# A helical minibinder for a bacterial plasmid stabilization protein

The target is a plasmid stabilization protein from bacteria. Its binding site is a helical surface with a patch of small and nonpolar residues, several acidic side chains and many arginines.

Target sequence: MRLVFLPQAEMDLEAIGDYIARDNPRRAISFVRELRGQCRKITEAPKAYRPRPELGKGLRSCAYGNYVVFFFEELGLVRIVRVLHGAMDIEAQFAEKGK

The binder has 94 residues and meets this site with its third and fourth helices and the loop between them.

Starting binder sequence: SAAERLLEELVRFLGRLGGDAEEEDRRIERAFREFLRIAQGQEAIFEDFRDQLHAIMRDAPGEPPAEVRFDIRLLIKFLTGFARRQAALAAAAQ

Predicted structure:
């Protein structure tokens, strides 16, 4: 099954790495790589992850540490939409007209 | 110089990596040259970068070329930002 990161998800990964790299640049890269590895695991069984219809039609989530990966699957393609810290106001990040 | 040798190593690696990403590889090279300029005189940061780049290269077999390139771009960005902060702190202390 194919895996694609939408532009905002790539920006999310970069921002996460930027935050960590302020004090620990070695950990920043390794953690981003861990997050990508988790996204790859999603492609093994995307329908096993928690549905989040309140955030968007067809949206699902997968927790990894203090972060949550948001994605949907369509026709054998998993699209990673966002990667957000669990302490963030998740609903604000998915405001109805701002996705 | 050690910086020039590492640049040549990176360019060779990207050429072997595949994935038909000539434009992206040019952007990576430009970003790396900027890192070298900013990190000039910051030996510890250069060594850290080299070590991490070598680790990415070592792990690259078995990974999609696009993911390897993504990691290299982020490594350059993260260490450039770190080097900028250290240079600014050093300048303010003088």
């Amino acid at each position: 099954m194919r895996l694609v990161f939408l532009p905002q998800a790539e920006m999310d990964l970069e921002a996460i790495g930027d935050y960590i790299a302020r004090d620990n640049p070695r950990r920043a890269i390794s953690f981003v790589r861990e997050l990508r590895g988790q996204c790859r695991k999603i492609t093994e069984a995307p329908k096993a992850y928690r549905p989040r219809p309140e955030l968007g039609k067809g949206l699902r989530s997968c927790a990894y540490g203090n972060y949550v990966v948001f994605f949907f699957e369509e026709l054998g393609l998993v699209r990673i939409v966002r990667v957000l810290h669990g302490a963030m106001d998740i609903e604000a990040q998915f405001a109805e007209k701002g996705k | 110089s050690a910086a020039e040798r590492l640049l040549e190593e990176l360019v060779r690696f990207l050429g072997r990596l595949g994935g038909d990403a000539e434009e992206e590889d040019r952007r990576i090279e430009r970003a790396f040259r900027e890192f070298l300029r900013i990190a000039q005189g910051q030996e510890a940061i250069f060594e850290d970068f080299r070590d991490q780049l070598h680790a990415i290269m070592r792990d690259a077999p078995g990974e999609p070329p696009a993911e390897v390139r993504f990691d290299i771009r982020l490594l350059i960005k993260f260490l450039t930002g770190f080097a900028r902060r250290q240079a600014a702190l050093a300048a303010a202390a003088q």

All structures and outcomes here are computed rather than measured, so real binding may differ. Each design carries one mutation and is compared with the parent sequence, meaning the best one so far.

## The interface helices

The first design puts alanine in place of Ile56, a residue on the binder's third helix that only grazes the target's Arg33. Predicted affinity falls sharply. Alanine grazes the same arginine, but elsewhere binder Phe70 comes away from target Leu13, and binder Phe82 from target Arg22. The isoleucine may therefore help hold the binder's helices in position.

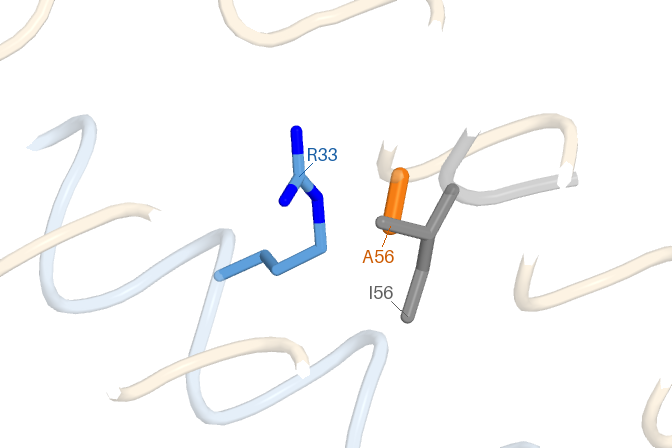
Alanine in place of Ile56 near target Arg33, with the old side chain in gray, the new one in orange and the target's residues in blue. Only one of the repeated predictions is pictured each time, with dashes for its possible hydrogen bonds; the discussion ignores those that don't recur across predictions.

On the fourth helix, Leu75 rests against the target's Ile29. Lysine in place of this leucine is predicted to weaken binding greatly, and the binder can no longer be placed with confidence. The likely cost is burying a charge against a nonpolar side chain.

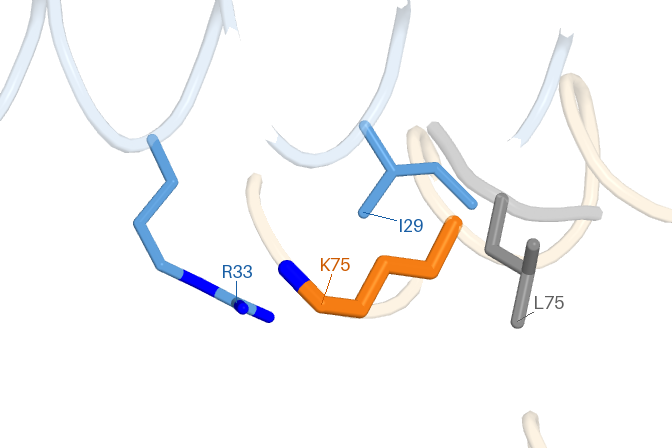
Lysine in place of Leu75, with target Ile29 and Arg33.

Next comes threonine in place of Phe70, whose ring lies against Glu10, Leu13 and Arg36 of the target. Predicted binding is improved, and Thr70 joins the parent sequence. Threonine makes only glancing contact with Arg36, so the gain comes with less packing here. A bulky ring probably fits poorly between these charged side chains.

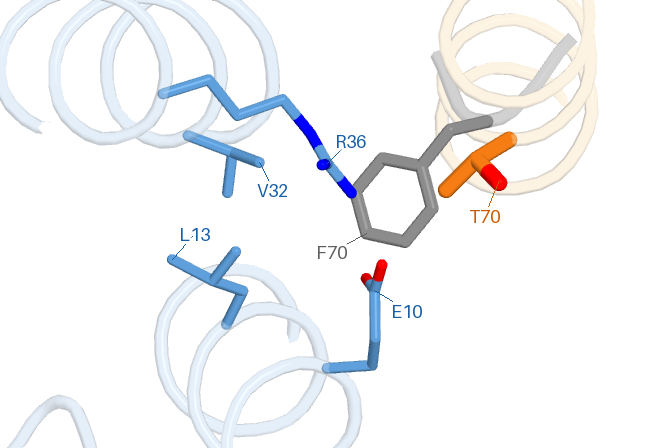
Threonine in place of Phe70, with target Glu10, Leu13, Val32 and Arg36.

The binder's Asp71 lies against target Arg33 and forms salt bridges with both Arg33 and Arg36. With leucine in its place, predicted affinity drops steeply, and no reliable bound arrangement emerges. Leucine is similarly branched but uncharged, which suggests that these arginines need a carboxylate between them.

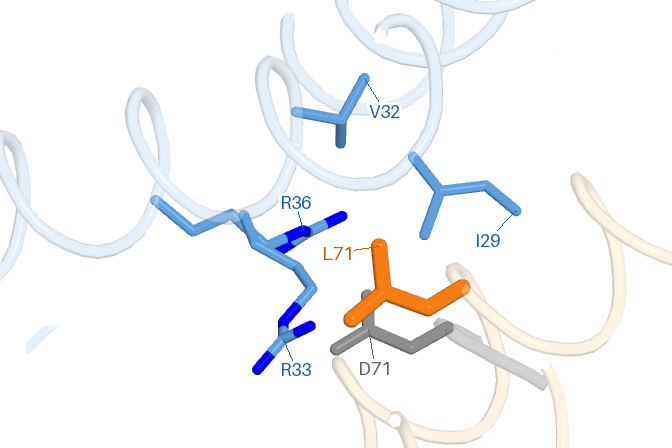
Leucine in place of Asp71, with target Ile29, Val32, Arg33 and Arg36.

Back on the third helix, arginine goes in place of Asp48, which sits against the target's Arg26 and pairs with its charge. The mutation is computed to be strongly unfavorable, leaving the binder's position uncertain. Reversing the charge presumably turns attraction to Arg26 into repulsion.

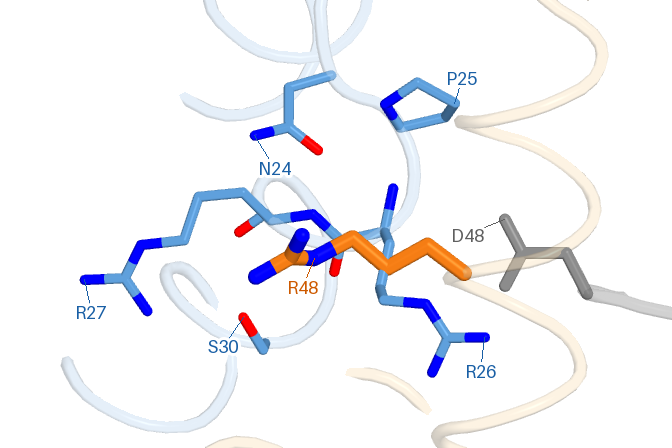
Arginine in place of Asp48, overlaid on the parent's pose beside target Asn24, Pro25, Arg26, Arg27 and Ser30.

## The connecting loop

Leucine in place of Pro64 alters a loop residue that just brushes the target's Arg40. Predicted binding is greatly reduced, and the complex has no dependable geometry. So slight a contact hardly explains the loss. Proline restricts the backbone, and it may set the turn that aligns the two interface helices.

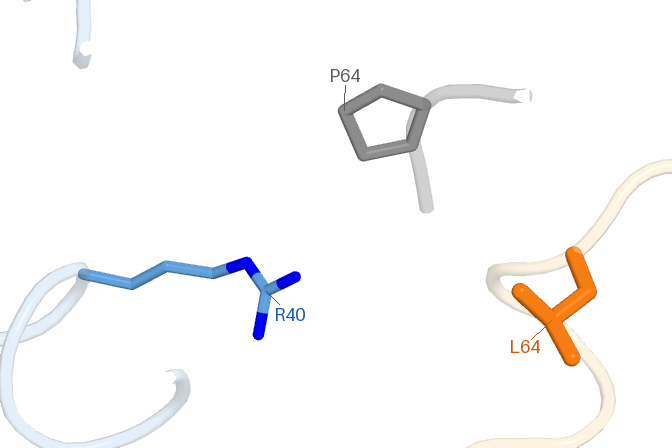
Leucine in place of Pro64, overlaid on the parent's pose near target Arg40.

Its neighbor Glu63 makes only marginal contact with target Arg33 in the current parent. Leucine in place of Glu63 is predicted to strengthen binding and is carried forward. The leucine settles against target Arg40, plausibly using the hydrocarbon stem of that side chain. The backbone of binder Ala55 also gains a hydrogen bond to target Arg33, while binder Asp71 trades its salt bridge to Arg33 for packing against target Ile29 and Arg36. The benefit could come from these shifts as well as from the leucine's own contact.

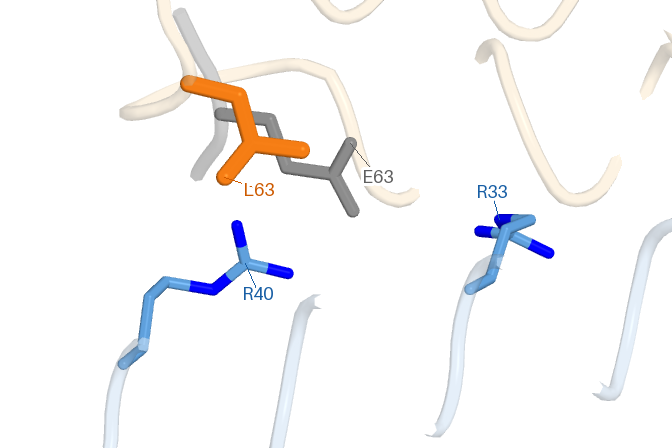
Leucine in place of Glu63, with target Arg33 and Arg40.

## The fourth helix and the loop beside it

The binder's Glu67 leans on target Arg36 and makes a salt bridge with Arg40. When methionine takes its place, predicted affinity falls a long way. Methionine lies against both arginines but cannot pair with either charge, so packing alone seems a poor substitute at this position.

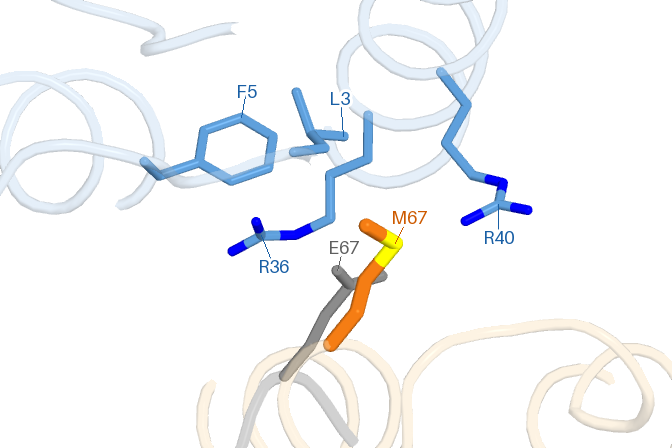
Methionine in place of Glu67, with target Leu3, Phe5, Arg36 and Arg40.

Arginine in place of Lys77 keeps the positive charge of a residue that bridges to the target's Glu14 and Asp18. Predicted binding is reduced. Arginine retains both salt bridges and adds packing against Glu14, so the local contacts do not explain the result. Farther off, binder Ala55 loses its hydrogen bond to target Arg33, perhaps reflecting a shift in how the binder sits.

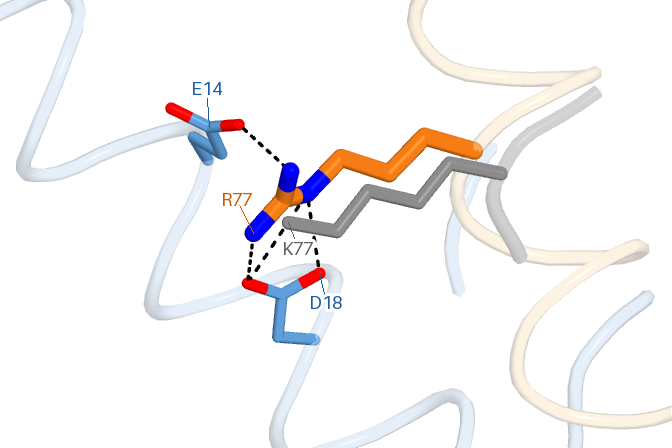
Arginine in place of Lys77, with target Glu14 and Asp18.

In the loop, the next design has aspartate in place of Leu63, the residue resting on target Arg40. This is computed to be unfavorable. Aspartate scarcely reaches Arg33 or Arg40, and the hydrogen bond from binder Ala55 is lost. Like the glutamate that leucine replaced, it seems poorly placed to profit from the nearby positive charges.

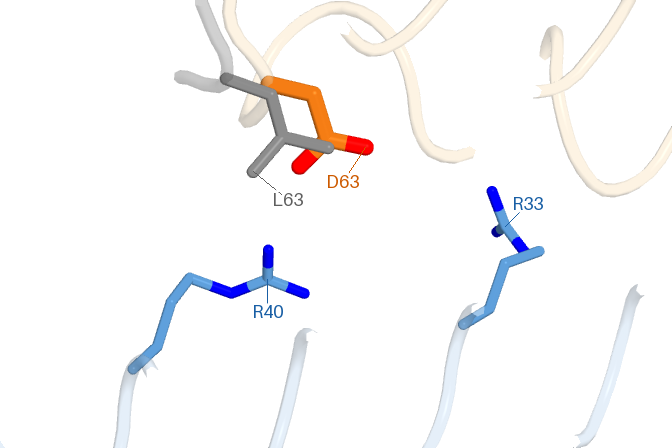
Aspartate in place of Leu63, with target Arg33 and Arg40.

The ring of binder Phe78 covers Gly17, Asp18, Ala21, Ala28 and Ile29 of the target. Asparagine in its place is predicted to weaken binding severely, with no trustworthy placement of the binder. The target's glycine and alanines probably leave a hollow that a small polar amide cannot fill.

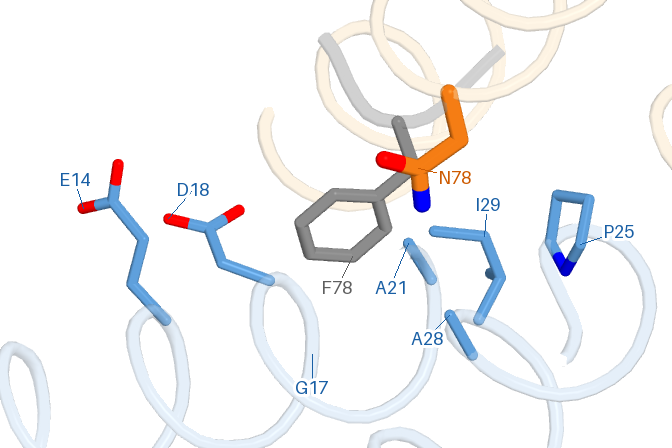
Asparagine in place of Phe78, with target Glu14, Gly17, Asp18, Ala21, Pro25, Ala28 and Ile29.

Aspartate in place of Glu67 shortens the acid that lies along target Arg36 and pairs with Arg40. Predicted affinity falls, though less than with methionine. Aspartate forms salt bridges with both arginines, but binder Ala55 loses its hydrogen bond and binder Asp71 shifts its packing toward target Arg33. Taken together, the two mutations suggest that charge matters most here and that glutamate's reach also helps.

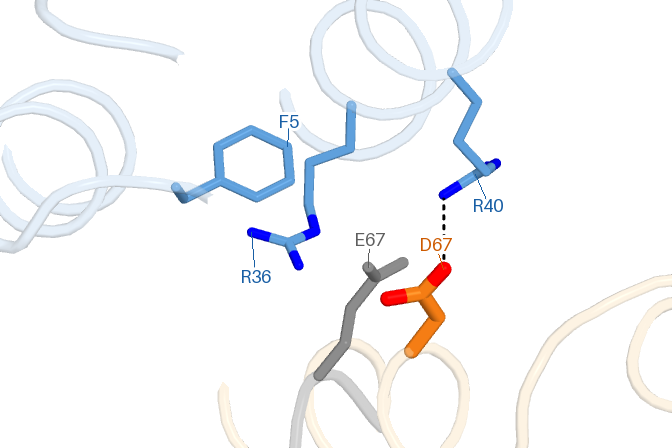
Aspartate in place of Glu67, with target Phe5, Arg36 and Arg40.

The binder's Thr70 lightly touches target Glu10 and Arg36. With serine in its place, predicted binding is essentially unchanged, and the parent keeps threonine. Serine makes a hydrogen bond to Arg36, but either small hydroxyl side chain appears to serve.

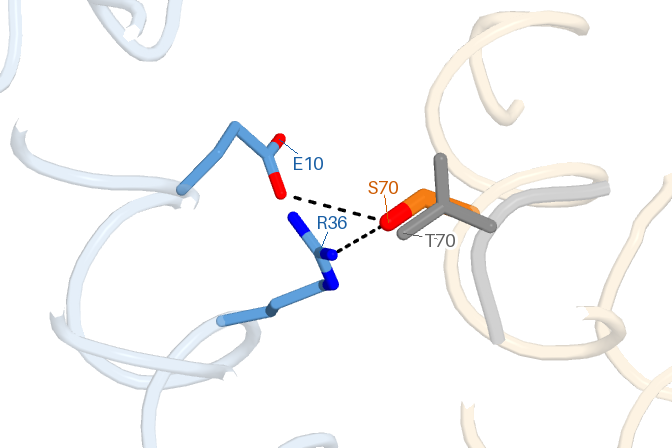
Serine in place of Thr70, with target Glu10 and Arg36.

Histidine in place of Thr70 brings a polar ring to the same lightly contacting position. The mutation is predicted to weaken binding, even though histidine forms hydrogen bonds with target Glu10 and Arg36. Both histidine and phenylalanine fare worse than threonine, so small size appears to count for more here than added contacts.

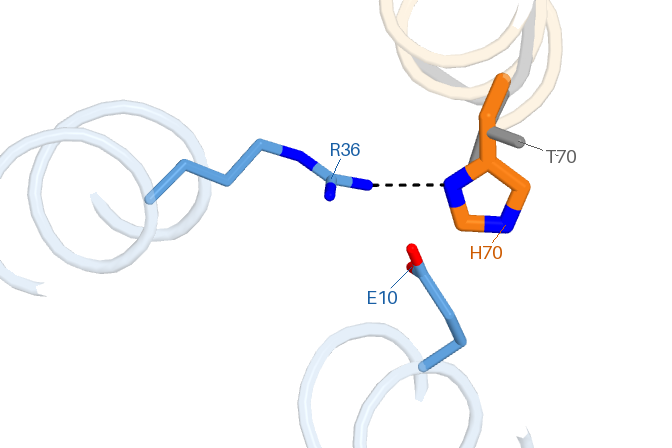
Histidine in place of Thr70, with target Glu10 and Arg36.

## The nonpolar patch and its rim

Another design has aspartate in place of Phe78, the ring lying over the target's Gly17, Asp18, Ala21, Ala28 and Ile29. Predicted affinity plunges, and the binder finds no well-defined position. As with asparagine, the hollow is probably left unfilled, now with the added cost of a negative charge near target Asp18.

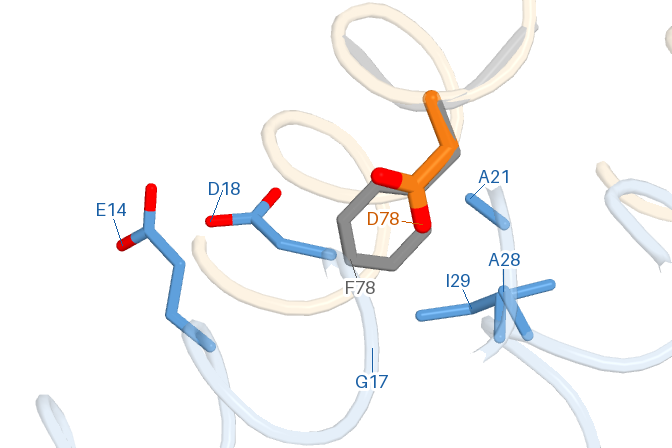
Aspartate in place of Phe78, overlaid on the parent's pose with target Glu14, Gly17, Asp18, Ala21, Ala28 and Ile29.

On the third helix, Gln52 skims the target's Arg26, Ile29 and Ser30. Threonine in its place leaves predicted affinity about where it was, so glutamine stays. Threonine is likewise only in loose contact with Arg26 and Ile29, consistent with neither side chain contributing much.

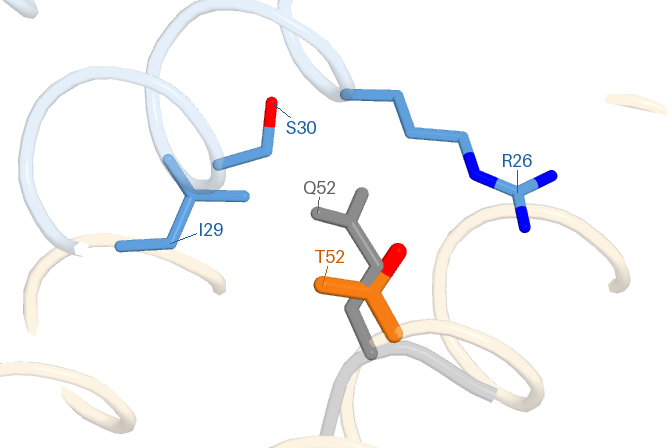
Threonine in place of Gln52, with target Arg26, Ile29 and Ser30.

Tyrosine in place of Leu79 changes a fourth-helix residue that by now only just reaches target Pro25. Predicted affinity rises, and Tyr79 enters the parent sequence. The tyrosine lies against Pro25 and Arg26 and forms a hydrogen bond to the backbone of Arg26. Its length and hydroxyl group probably account for the gain, which comes even as binder Ala55 loses its hydrogen bond and binder Leu63 moves off target Arg40.

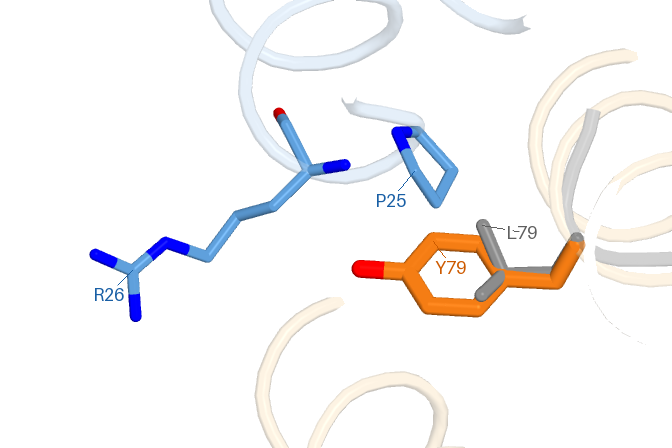
Tyrosine in place of Leu79, with target Pro25 and Arg26.

Next door, tryptophan in place of Phe78 sets a larger ring over the target patch around Gly17, Ala21 and Ala28. The change is computed to be roughly neutral, and phenylalanine is retained. Tryptophan keeps the ring's contacts, extends to target Glu14 and Val32, and makes a hydrogen bond with Asp18, while binder Asp71 loses its salt bridge to target Arg33. These changes may cancel, or phenylalanine may already fill the hollow well enough.

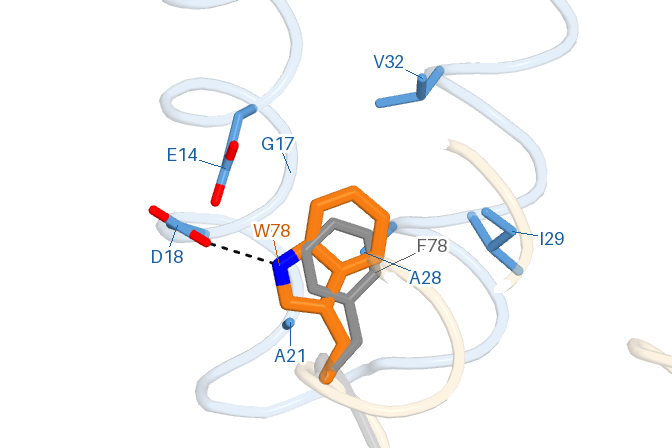
Tryptophan in place of Phe78, with target Glu14, Gly17, Asp18, Ala21, Ala28, Ile29 and Val32.

## The whole interface

The best design of the series has threonine in place of Phe70, leucine in place of Glu63 and tyrosine in place of Leu79. Its predicted binding is greatly improved over the starting sequence, and its interface is modelled with confidence.

Final binder sequence: SAAERLLEELVRFLGRLGGDAEEEDRRIERAFREFLRIAQGQEAIFEDFRDQLHAIMRDAPGLPPAEVRTDIRLLIKFYTGFARRQAALAAAAQ

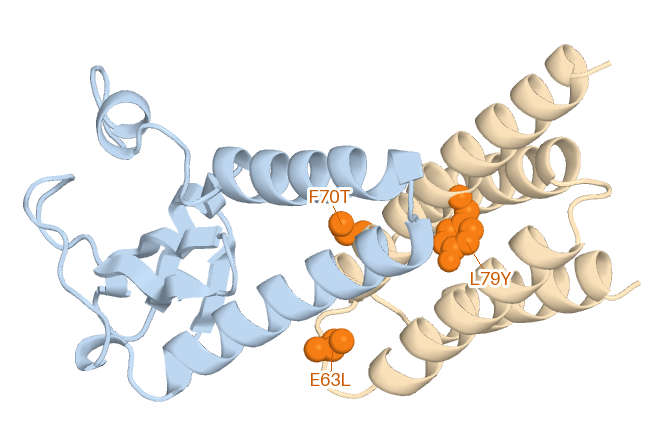
The final complex, with the target in pale blue, the binder in pale orange and the side chains that differ from the start as orange spheres.

The predictions favor a nonpolar center on the binder's fourth helix. That means an aromatic ring at position 78 over the target's glycine and alanines, leucine at 75 against target Ile29, and tyrosine at 79 reaching target Pro25 and the Arg26 backbone.

Around this center they favor complementary charges. Binder Asp48 pairs with target Arg26, Asp71 with Arg33 and Arg36, and Glu67 with Arg40, where glutamate is preferred to aspartate. Facing the target's Glu14 and Asp18, lysine at 77 is preferred to arginine.

Elsewhere on the binder, the predictions favor threonine or serine at 70 and leucine over an acid at 63, while 52 accepts glutamine or threonine. They also favor keeping Ile56 and Pro64, which may support the binder's shape. The changes to avoid are charged or small polar side chains in the nonpolar center, loss of the acids at 48, 67 and 71, and a ring at 70, even one that adds hydrogen bonds.